# An antibody Fv against a mycobacterial carrier domain

The target was a carrier domain-containing protein from Mycobacteriaceae.

Target sequence: MTGTVVIPEDTEIIGVLRDALSKLLPPEDLAQVDLAAVEAGTALLSLPIDSVVLMALMNELEDQFAVFIPEEEAFAFTVVGDIGAFIRQRLRDKAKRRQQA

Starting Fv: VH: EVQLVQSGAEVKKPGSSVKVSCKASGGTFSTLAINWVRQAPGQGLEWMGGIIPIFGITNYAQKFQGRVTITADESTSTAYMELSSLRSEDTAVYFCARDLDPFRLIFDIWGQGTMVTVSS VL: QSVLTQPPSASGTPGLRVTISCSGSSSNIGSSQVNWYQHLPGTAPKLLIHSNNKRPSGVPDRFSGSKSGTSASLAISGLQSEDEADYYCAAFDGSGNSVVFGGGTKLTVL

Computed backbone of the complex, before any changes:
Amino acid sequence: MTGTVVIPEDTEIIGVLRDALSKLLPPEDLAQVDLAAVEAGTALLSLPIDSVVLMALMNELEDQFAVFIPEEEAFAFTVVGDIGAFIRQRLRDKAKRRQQA
Amino acid sequence: EVQLVQSGAEVKKPGSSVKVSCKASGGTFSTLAINWVRQAPGQGLEWMGGIIPIFGITNYAQKFQGRVTITADESTSTAYMELSSLRSEDTAVYFCARDLDPFRLIFDIWGQGTMVTVSS
Amino acid sequence: QSVLTQPPSASGTPGLRVTISCSGSSSNIGSSQVNWYQHLPGTAPKLLIHSNNKRPSGVPDRFSGSKSGTSASLAISGLQSEDEADYYCAAFDGSGNSVVFGGGTKLTVL
Repeated sequence: MTGTVVIPEDTEIIGVLRDALSKLLPPEDLAQVDLAAVEAGTALLSLPIDSVVLMALMNELEDQFAVFIPEEEAFAFTVVGDIGAFIRQRLRDKAKRRQQA
Repeated sequence: EVQLVQSGAEVKKPGSSVKVSCKASGGTFSTLAINWVRQAPGQGLEWMGGIIPIFGITNYAQKFQGRVTITADESTSTAYMELSSLRSEDTAVYFCARDLDPFRLIFDIWGQGTMVTVSS
Repeated sequence: QSVLTQPPSASGTPGLRVTISCSGSSSNIGSSQVNWYQHLPGTAPKLLIHSNNKRPSGVPDRFSGSKSGTSASLAISGLQSEDEADYYCAAFDGSGNSVVFGGGTKLTVL
């Protein structure tokens, strides 16, 4: 199925996000967060991340889902669900371009 | 050494607007964030909002949404806070503060404060 | 009423230890980092503790912070007369997408 674009569910995107944070956060910060409780409504500013960890997280999501997340968009997300919505929209746009080509 | 220097005290009438400036010197204005915090007489500190200057991304406290506008001019390393429809309860000292990282919300350097008095 | 609750005043004896409490909820202290600011009226606030328990450069090691559950505490050991000030806790509150402060604690050194 060359050219088929799979649109991930929020649960898959959140799972990748939790796994990435478990590897990116230093042990002291990881001890301060319950990653299992992270959901679409979780505010990004409540997580023990800084801009460096945020961009590393965006890079992991870009690699996993084959999308590009501009830095300005990454800094504008407020809840975890914003990330999933952006990724899904990028993939829908990619699917539309392949259908029109 | 980074310093934040604010504009001078202002006396305003109810219903008018005030625009306070906050100029950073001696450091980088790039991906840092600037936040605004006020203190009314006899009261505690109250966060109003902030801006990430390089992207123009703002976040406002719900109490001030629709009345506050925070802007920045990266070329002059200056942030501005404008509060409209002033009331007597807006009499306060207004501080700007540097945020070390926009995702950590750590206000490590503060301006000297700007007294805004709203009276008829 | 402030979102974070602090005692309005505290007092301590020179050379001894005092603690200042800060009580919040799961939407702020329970899920976010706590910062502490020292404020001498007529001056700018000063960052005293960030990220629950970290001291910025220039802050004496007699200041320490801690967090447990939805509460935080600032401890000042070896109390000195210059420690007489207002102290504010602060945290991000996810429910309001905002920074919230405690009501402040006026510390008197006796």

All structures and binding outcomes here are predictions, with no experimental measurements behind them.

## The light-chain loops and the target's acidic patches

The first candidate carried light Ser32→Leu in CDR-L1 (numbering is sequential along each chain). The serine had only grazed target Leu45 and Ser46. The change was predicted to be deleterious. Leucine packed against target Ser46, but contacts were lost elsewhere, including the salt bridge from light Lys54 to target Glu28. The bulkier side chain may have nudged the partners out of register.

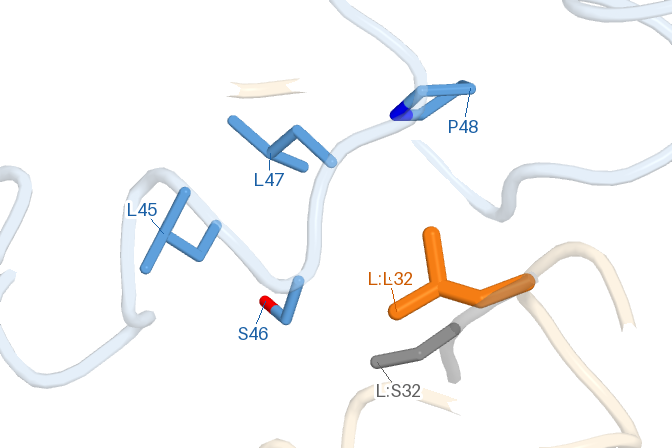
Light Ser32→Leu, with the old side chain in gray, the new one in orange and target Leu45, Ser46, Leu47 and Pro48 in blue. Only one of the repeated predictions is pictured each time, with dashes for its possible hydrogen bonds; a bond that most other predictions lack is treated as absent in the text.

Heavy Asp101→Ser replaced a CDR-H3 residue that hydrogen-bonded to both the backbone and side chain of target Ser51, while lying against the like-charged target Asp50. The calculation strongly disfavored it. No reliable complex emerged, suggesting that aspartate's hydrogen bonds were worth more than any relief from charge repulsion.

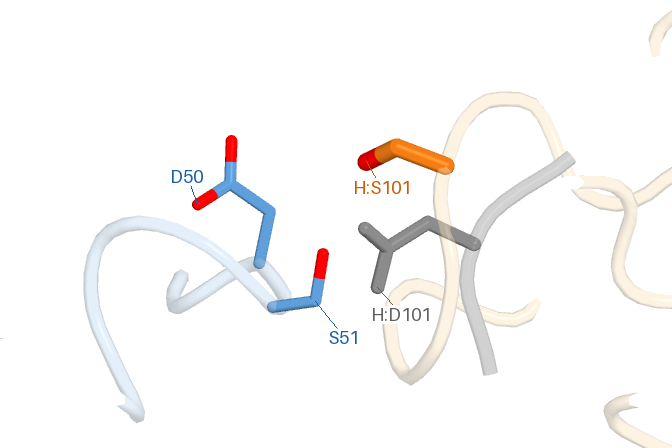
Heavy Asp101→Ser beside target Asp50 and Ser51.

In CDR-L2, light Lys54→Arg altered the salt-bridge partner of target Glu28. This candidate was predicted to bind more tightly and became the best design so far. Arginine lay against target Glu28, paired with target Asp29 and hydrogen-bonded to target Gln32, probably because its broad guanidinium group can reach several partners at once. CDR-L1 also gained contacts with target Ser46 and Pro48.

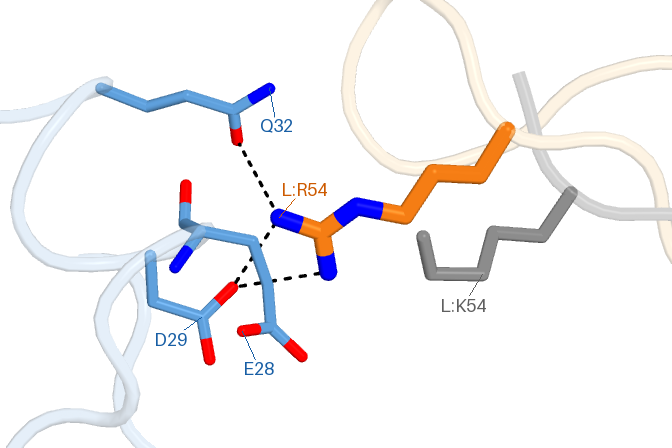
Light Lys54→Arg with target Glu28, Asp29 and Gln32.

Next came heavy Phe55→Asp/light Arg54→Glu. The phenylalanine, in CDR-H2, had rested on target Glu71, Glu72 and Phe75, and the arginine had engaged target Glu28, Asp29 and Gln32. Together the changes were predicted to be highly deleterious, and the Fv could not be placed with confidence. Each put a negative charge opposite an acidic patch, so repulsion was a likely cause, though their effects could not be separated.

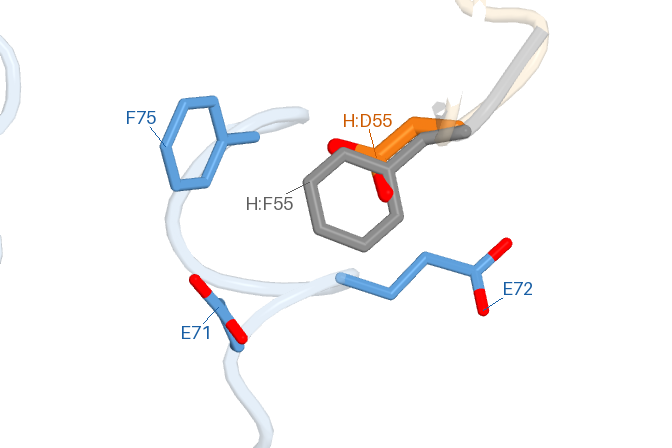
Heavy Phe55→Asp, overlaid on the earlier pose, with target Glu71, Glu72 and Phe75.

Heavy Arg104→Tyr exchanged a CDR-H3 side chain that lay against target Asp50. The candidate was predicted to bind far more weakly. With no dependable structure there were no new contacts to inspect, but removing a positive charge near both target Asp50 and heavy Asp101 plausibly left those acids uncompensated.

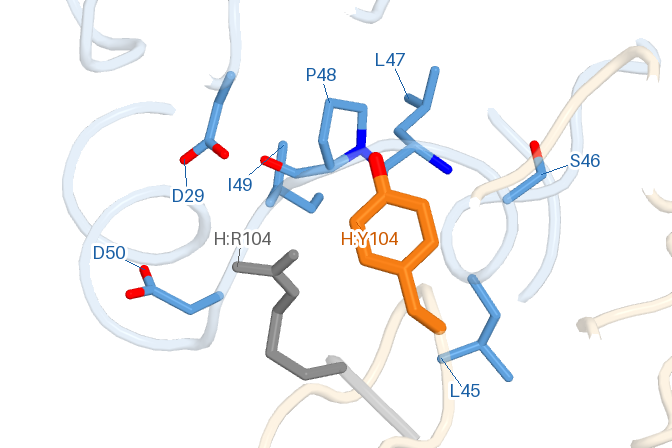
Heavy Arg104→Tyr, overlaid on the earlier pose, with target Asp29 and the stretch from Leu45 to Asp50.

## The target segment from Leu45 to Asp50

Light Gln33→Pro changed a CDR-L1 residue that hydrogen-bonded to the backbone of target Ser46 and touched target Pro48. It was heavily disfavored by the calculation. Proline met target Leu45 instead, while light Ser32 lost its contact with target Ser46, and light Ser51 its backbone hydrogen bond to target Gln32. Proline cannot donate a hydrogen bond, and its ring may also have distorted the loop.

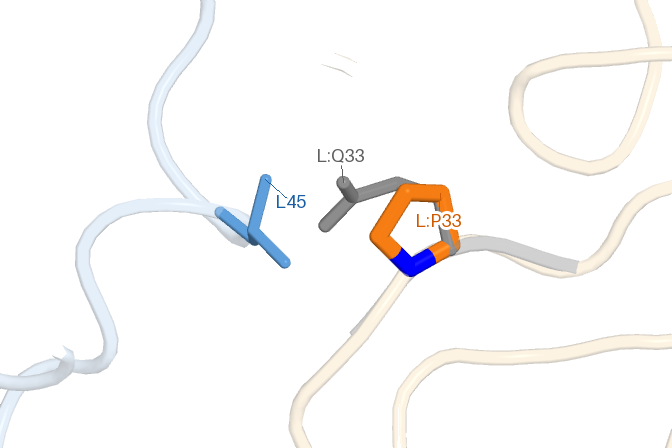
Light Gln33→Pro near target Leu45, with the earlier binder overlaid on the new pose.

In CDR-L3, light Phe92→Arg replaced a ring that covered target Ala43, Leu45 and Ser46. The resulting Fv was predicted to bind more weakly. Arginine still touched target Leu45 and formed hydrogen bonds to the backbone of target Phe75 and Phe77, but the binder shifted and its heavy-chain contacts were rearranged. The new bonds apparently did not repay the loss of aromatic packing.

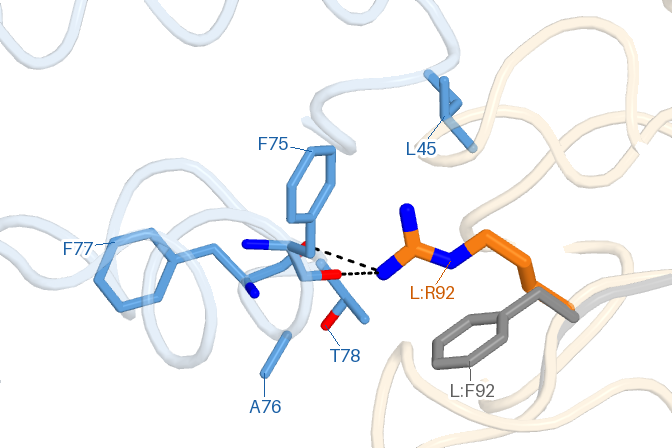
Light Phe92→Arg with target Leu45, Phe75 and Phe77, the earlier binder overlaid on the new pose.

Heavy Arg104→Val returned to the arginine beside target Asp50. This change was predicted to be strongly deleterious. Valine kept that contact, and light Asn52 gained a hydrogen bond to target Gln32, but light Gln33 and light Ser51 lost their hydrogen bonds to the target. Taken with the tyrosine result, this suggested that the position needed arginine's charge or reach as well as simple contact.

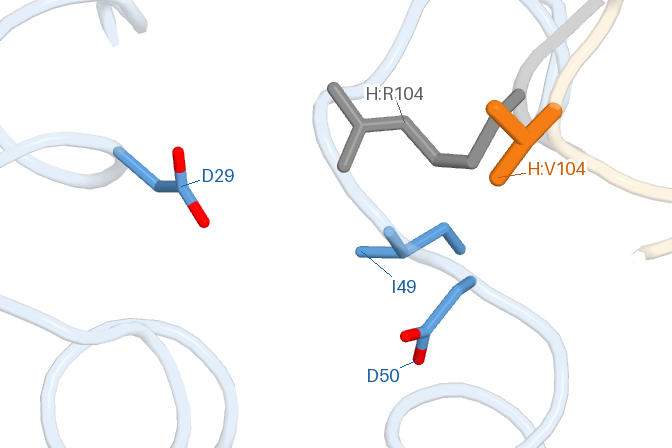
Heavy Arg104→Val with target Asp29, Ile49 and Asp50.

## CDR-H2 and the helix bearing target Phe75

Heavy Phe55→Tyr/light Asn53→Gln added a hydroxyl to the ring on target Glu71, Glu72 and Phe75, and lengthened a CDR-L2 residue that just brushed target Gln32. The pair was predicted to bind much more weakly than the best design so far. Tyrosine kept the packing and added a hydrogen bond to target Glu71, whereas the glutamine found no lasting partner. Light Gln33 and light Ser51 again lost their hydrogen bonds. Those losses may have outweighed the gain, but neither change was tested alone.

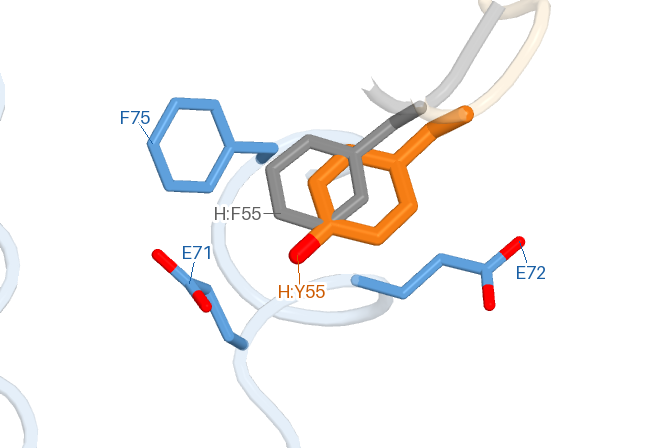
Heavy Phe55→Tyr against target Glu71, Glu72 and Phe75.

Heavy Phe55→Ile/heavy Ile57→Ser altered the same ring along with an isoleucine that sat on target Phe75 and Ala76. The calculation disfavored this candidate by a wide margin. The binder moved, with heavy Ile55 now on target Val16 and Gln64, heavy Ser57 hydrogen-bonded to target Asp19, and heavy Asp101 no longer packed against target Asp50 and Ser51. Shrinking both side chains probably removed too much of the nonpolar cover for target Phe75.

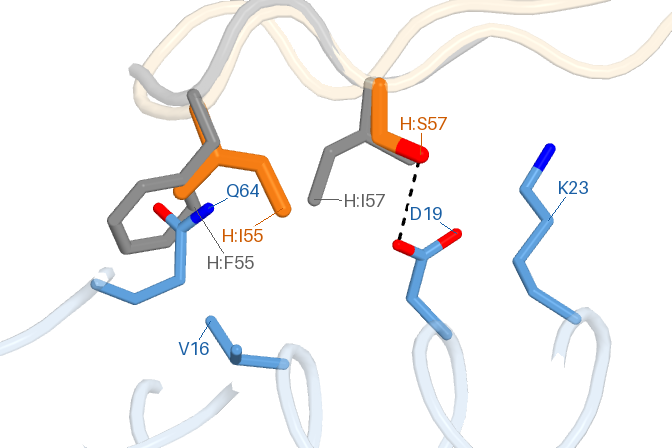
Heavy Phe55→Ile/heavy Ile57→Ser with target Val16, Asp19, Lys23 and Gln64, the earlier binder overlaid on the new pose.

## CDR-H3 and the neighboring light-chain loops

Heavy Leu105→Ser put a small polar residue where leucine had touched target Leu45. The candidate was predicted to bind far more weakly, and no trustworthy binding mode was found. Leucine may have mattered for its hydrophobic contact, for supporting the shape of CDR-H3, or for both.

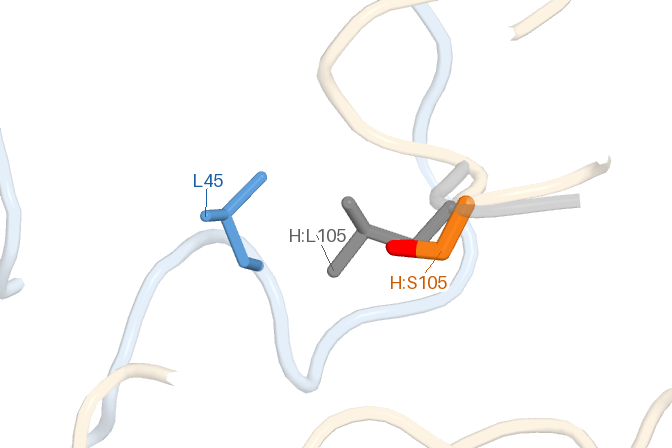
Heavy Leu105→Ser next to target Leu45.

Heavy Asp99→Gly/light Ser31→Gly involved a CDR-H3 aspartate with no persistent target contact and a CDR-L1 serine that only skimmed target Ser46. The combination was predicted to be beneficial and was carried forward, with light Arg54, in the best design so far. Neither glycine added contacts of its own. Heavy Arg104 extended its packing to target Pro48 and Ile49, while heavy Leu105 left target Leu45 and light Phe92 left target Ala43. Greater loop freedom or one less negative charge near an acidic target might have helped, but the contacts did not settle the cause or which change mattered.

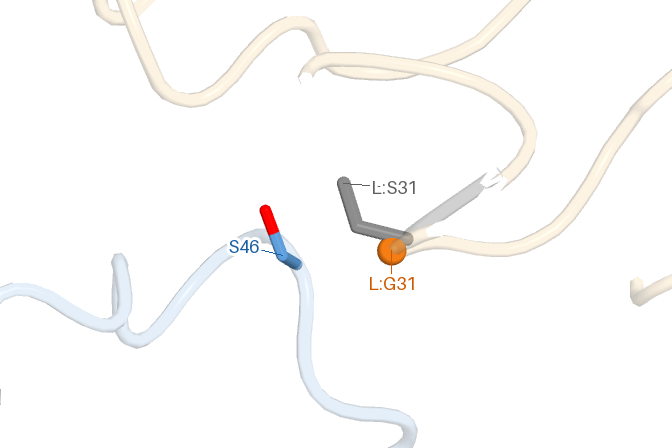
Light Ser31→Gly beside target Ser46.

Heavy Phe103→Tyr modified the CDR-H3 ring that by then nestled among target Leu44, Leu45, Ile49, Asp50, Leu54 and Phe75. The change was predicted to be neutral and was not kept. Tyrosine held most of that packing, giving up target Leu44 and Asp50 and picking up target Ser51. This largely hydrophobic site seemed to tolerate a hydroxyl without rewarding it.

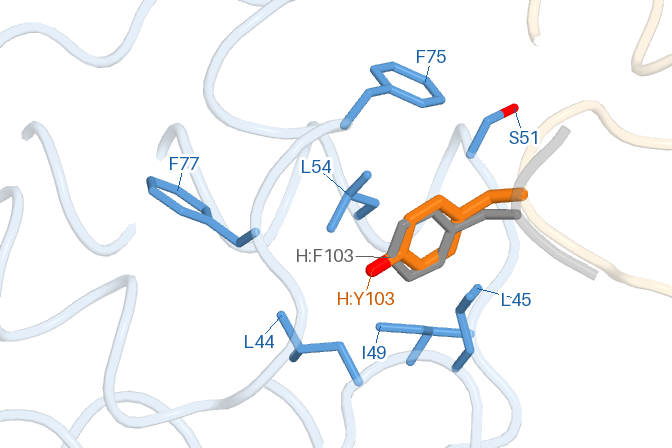
Heavy Phe103→Tyr among target Leu44, Leu45, Ile49, Ser51, Leu54 and Phe75.

Heavy Phe103→Trp placed a larger ring among the same target residues. The calculation neither favored nor disfavored it, so phenylalanine stayed. Tryptophan retained all the earlier partners and also reached target Ser51, which suggested that phenylalanine already supplied most of the useful packing.

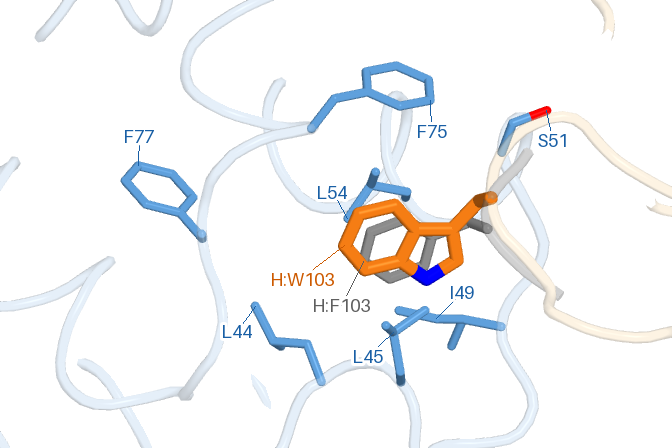
Heavy Phe103→Trp among target Leu44, Leu45, Ile49, Ser51, Leu54 and Phe75.

Light Gln33→Pro/light Phe92→Tyr changed the glutamine that engaged the target's Ser46 backbone and Pro48, and the ring on target Leu45 and Ser46. This Fv was predicted to bind more weakly. Proline scarcely reached target Ser46, while tyrosine kept the ring's contacts and added target Ala43. New hydrogen bonds formed elsewhere in the light chain, but light Arg54 lost its salt bridge to target Glu28. Proline was a plausible cause given its earlier result, although tyrosine's own effect remained unknown.

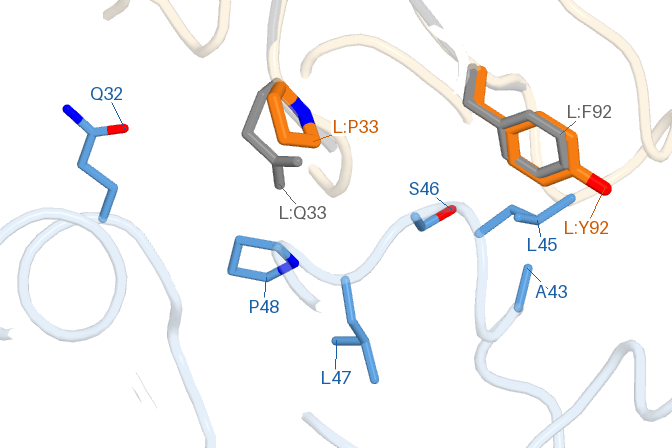
Light Gln33→Pro/light Phe92→Tyr with target Gln32, Ala43, Leu45, Ser46 and Pro48.

Heavy Asp101→Asn/light Phe92→Arg replaced the aspartate hydrogen-bonded to target Ser51 and the ring on target Leu45 and Ser46. The pair was predicted to be severely deleterious and yielded no convincing complex. Light Phe92→Arg alone had cost less, though in an earlier design. Together with the serine result at heavy position 101, this hinted that the carboxylate itself mattered.

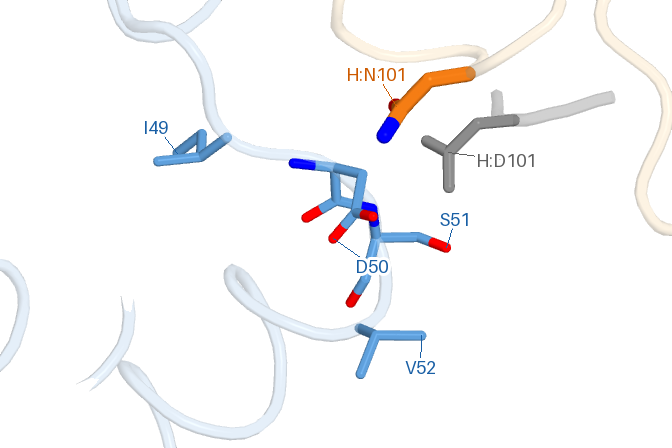
Heavy Asp101→Asn, overlaid on the earlier pose, with target Ile49, Asp50, Ser51 and Val52.

## The interface as a whole

The best design overall carried heavy Asp99→Gly/light Ser31→Gly/light Lys54→Arg. It was predicted to bind far more tightly than the starting Fv, through a confidently modelled interface.

Final Fv: VH: EVQLVQSGAEVKKPGSSVKVSCKASGGTFSTLAINWVRQAPGQGLEWMGGIIPIFGITNYAQKFQGRVTITADESTSTAYMELSSLRSEDTAVYFCARGLDPFRLIFDIWGQGTMVTVSS VL: QSVLTQPPSASGTPGLRVTISCSGSSSNIGGSQVNWYQHLPGTAPKLLIHSNNRRPSGVPDRFSGSKSGTSASLAISGLQSEDEADYYCAAFDGSGNSVVFGGGTKLTVL

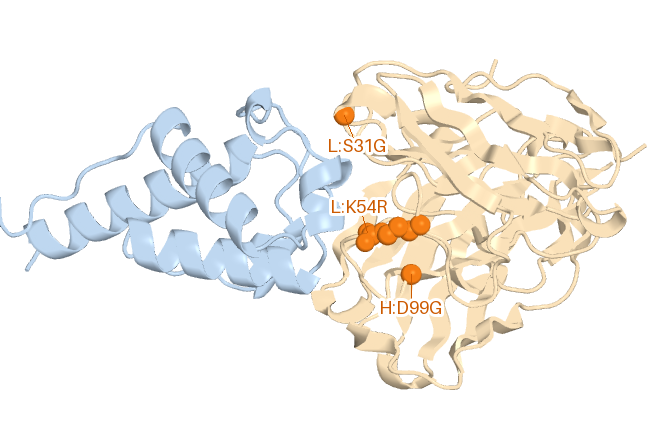
The final complex, with the target in pale blue, the binder in pale orange and the side chains that differ from the start as orange spheres.

The predictions favored a nonpolar center built around target Leu45 and Phe75. Heavy position 103 accepted phenylalanine, tyrosine or tryptophan about equally. Heavy Phe55, Ile57 and Pro102 covered target Phe75, and light Phe92 lay on target Leu45 and Ser46. Leucine was preferred to serine at heavy position 105, even though its direct contact was absent from the final model.

Around that center, the calculation favored specific polar partners: heavy Asp101 for target Ser51, light Gln33 for the backbone of target Ser46, and light Ser51 and Asn53 for target Gln32. It also favored arginines facing acids, with heavy Arg104 at target Asp50 and light Arg54 at target Glu28 and Asp29.

The predictions argued against adding acids opposite the target's acidic patches, trimming both CDR-H2 hydrophobic residues, or placing leucine at light position 32, proline at light position 33 or arginine at light position 92. They also favored leaving heavy Asp101 alone, despite the like charge beside it.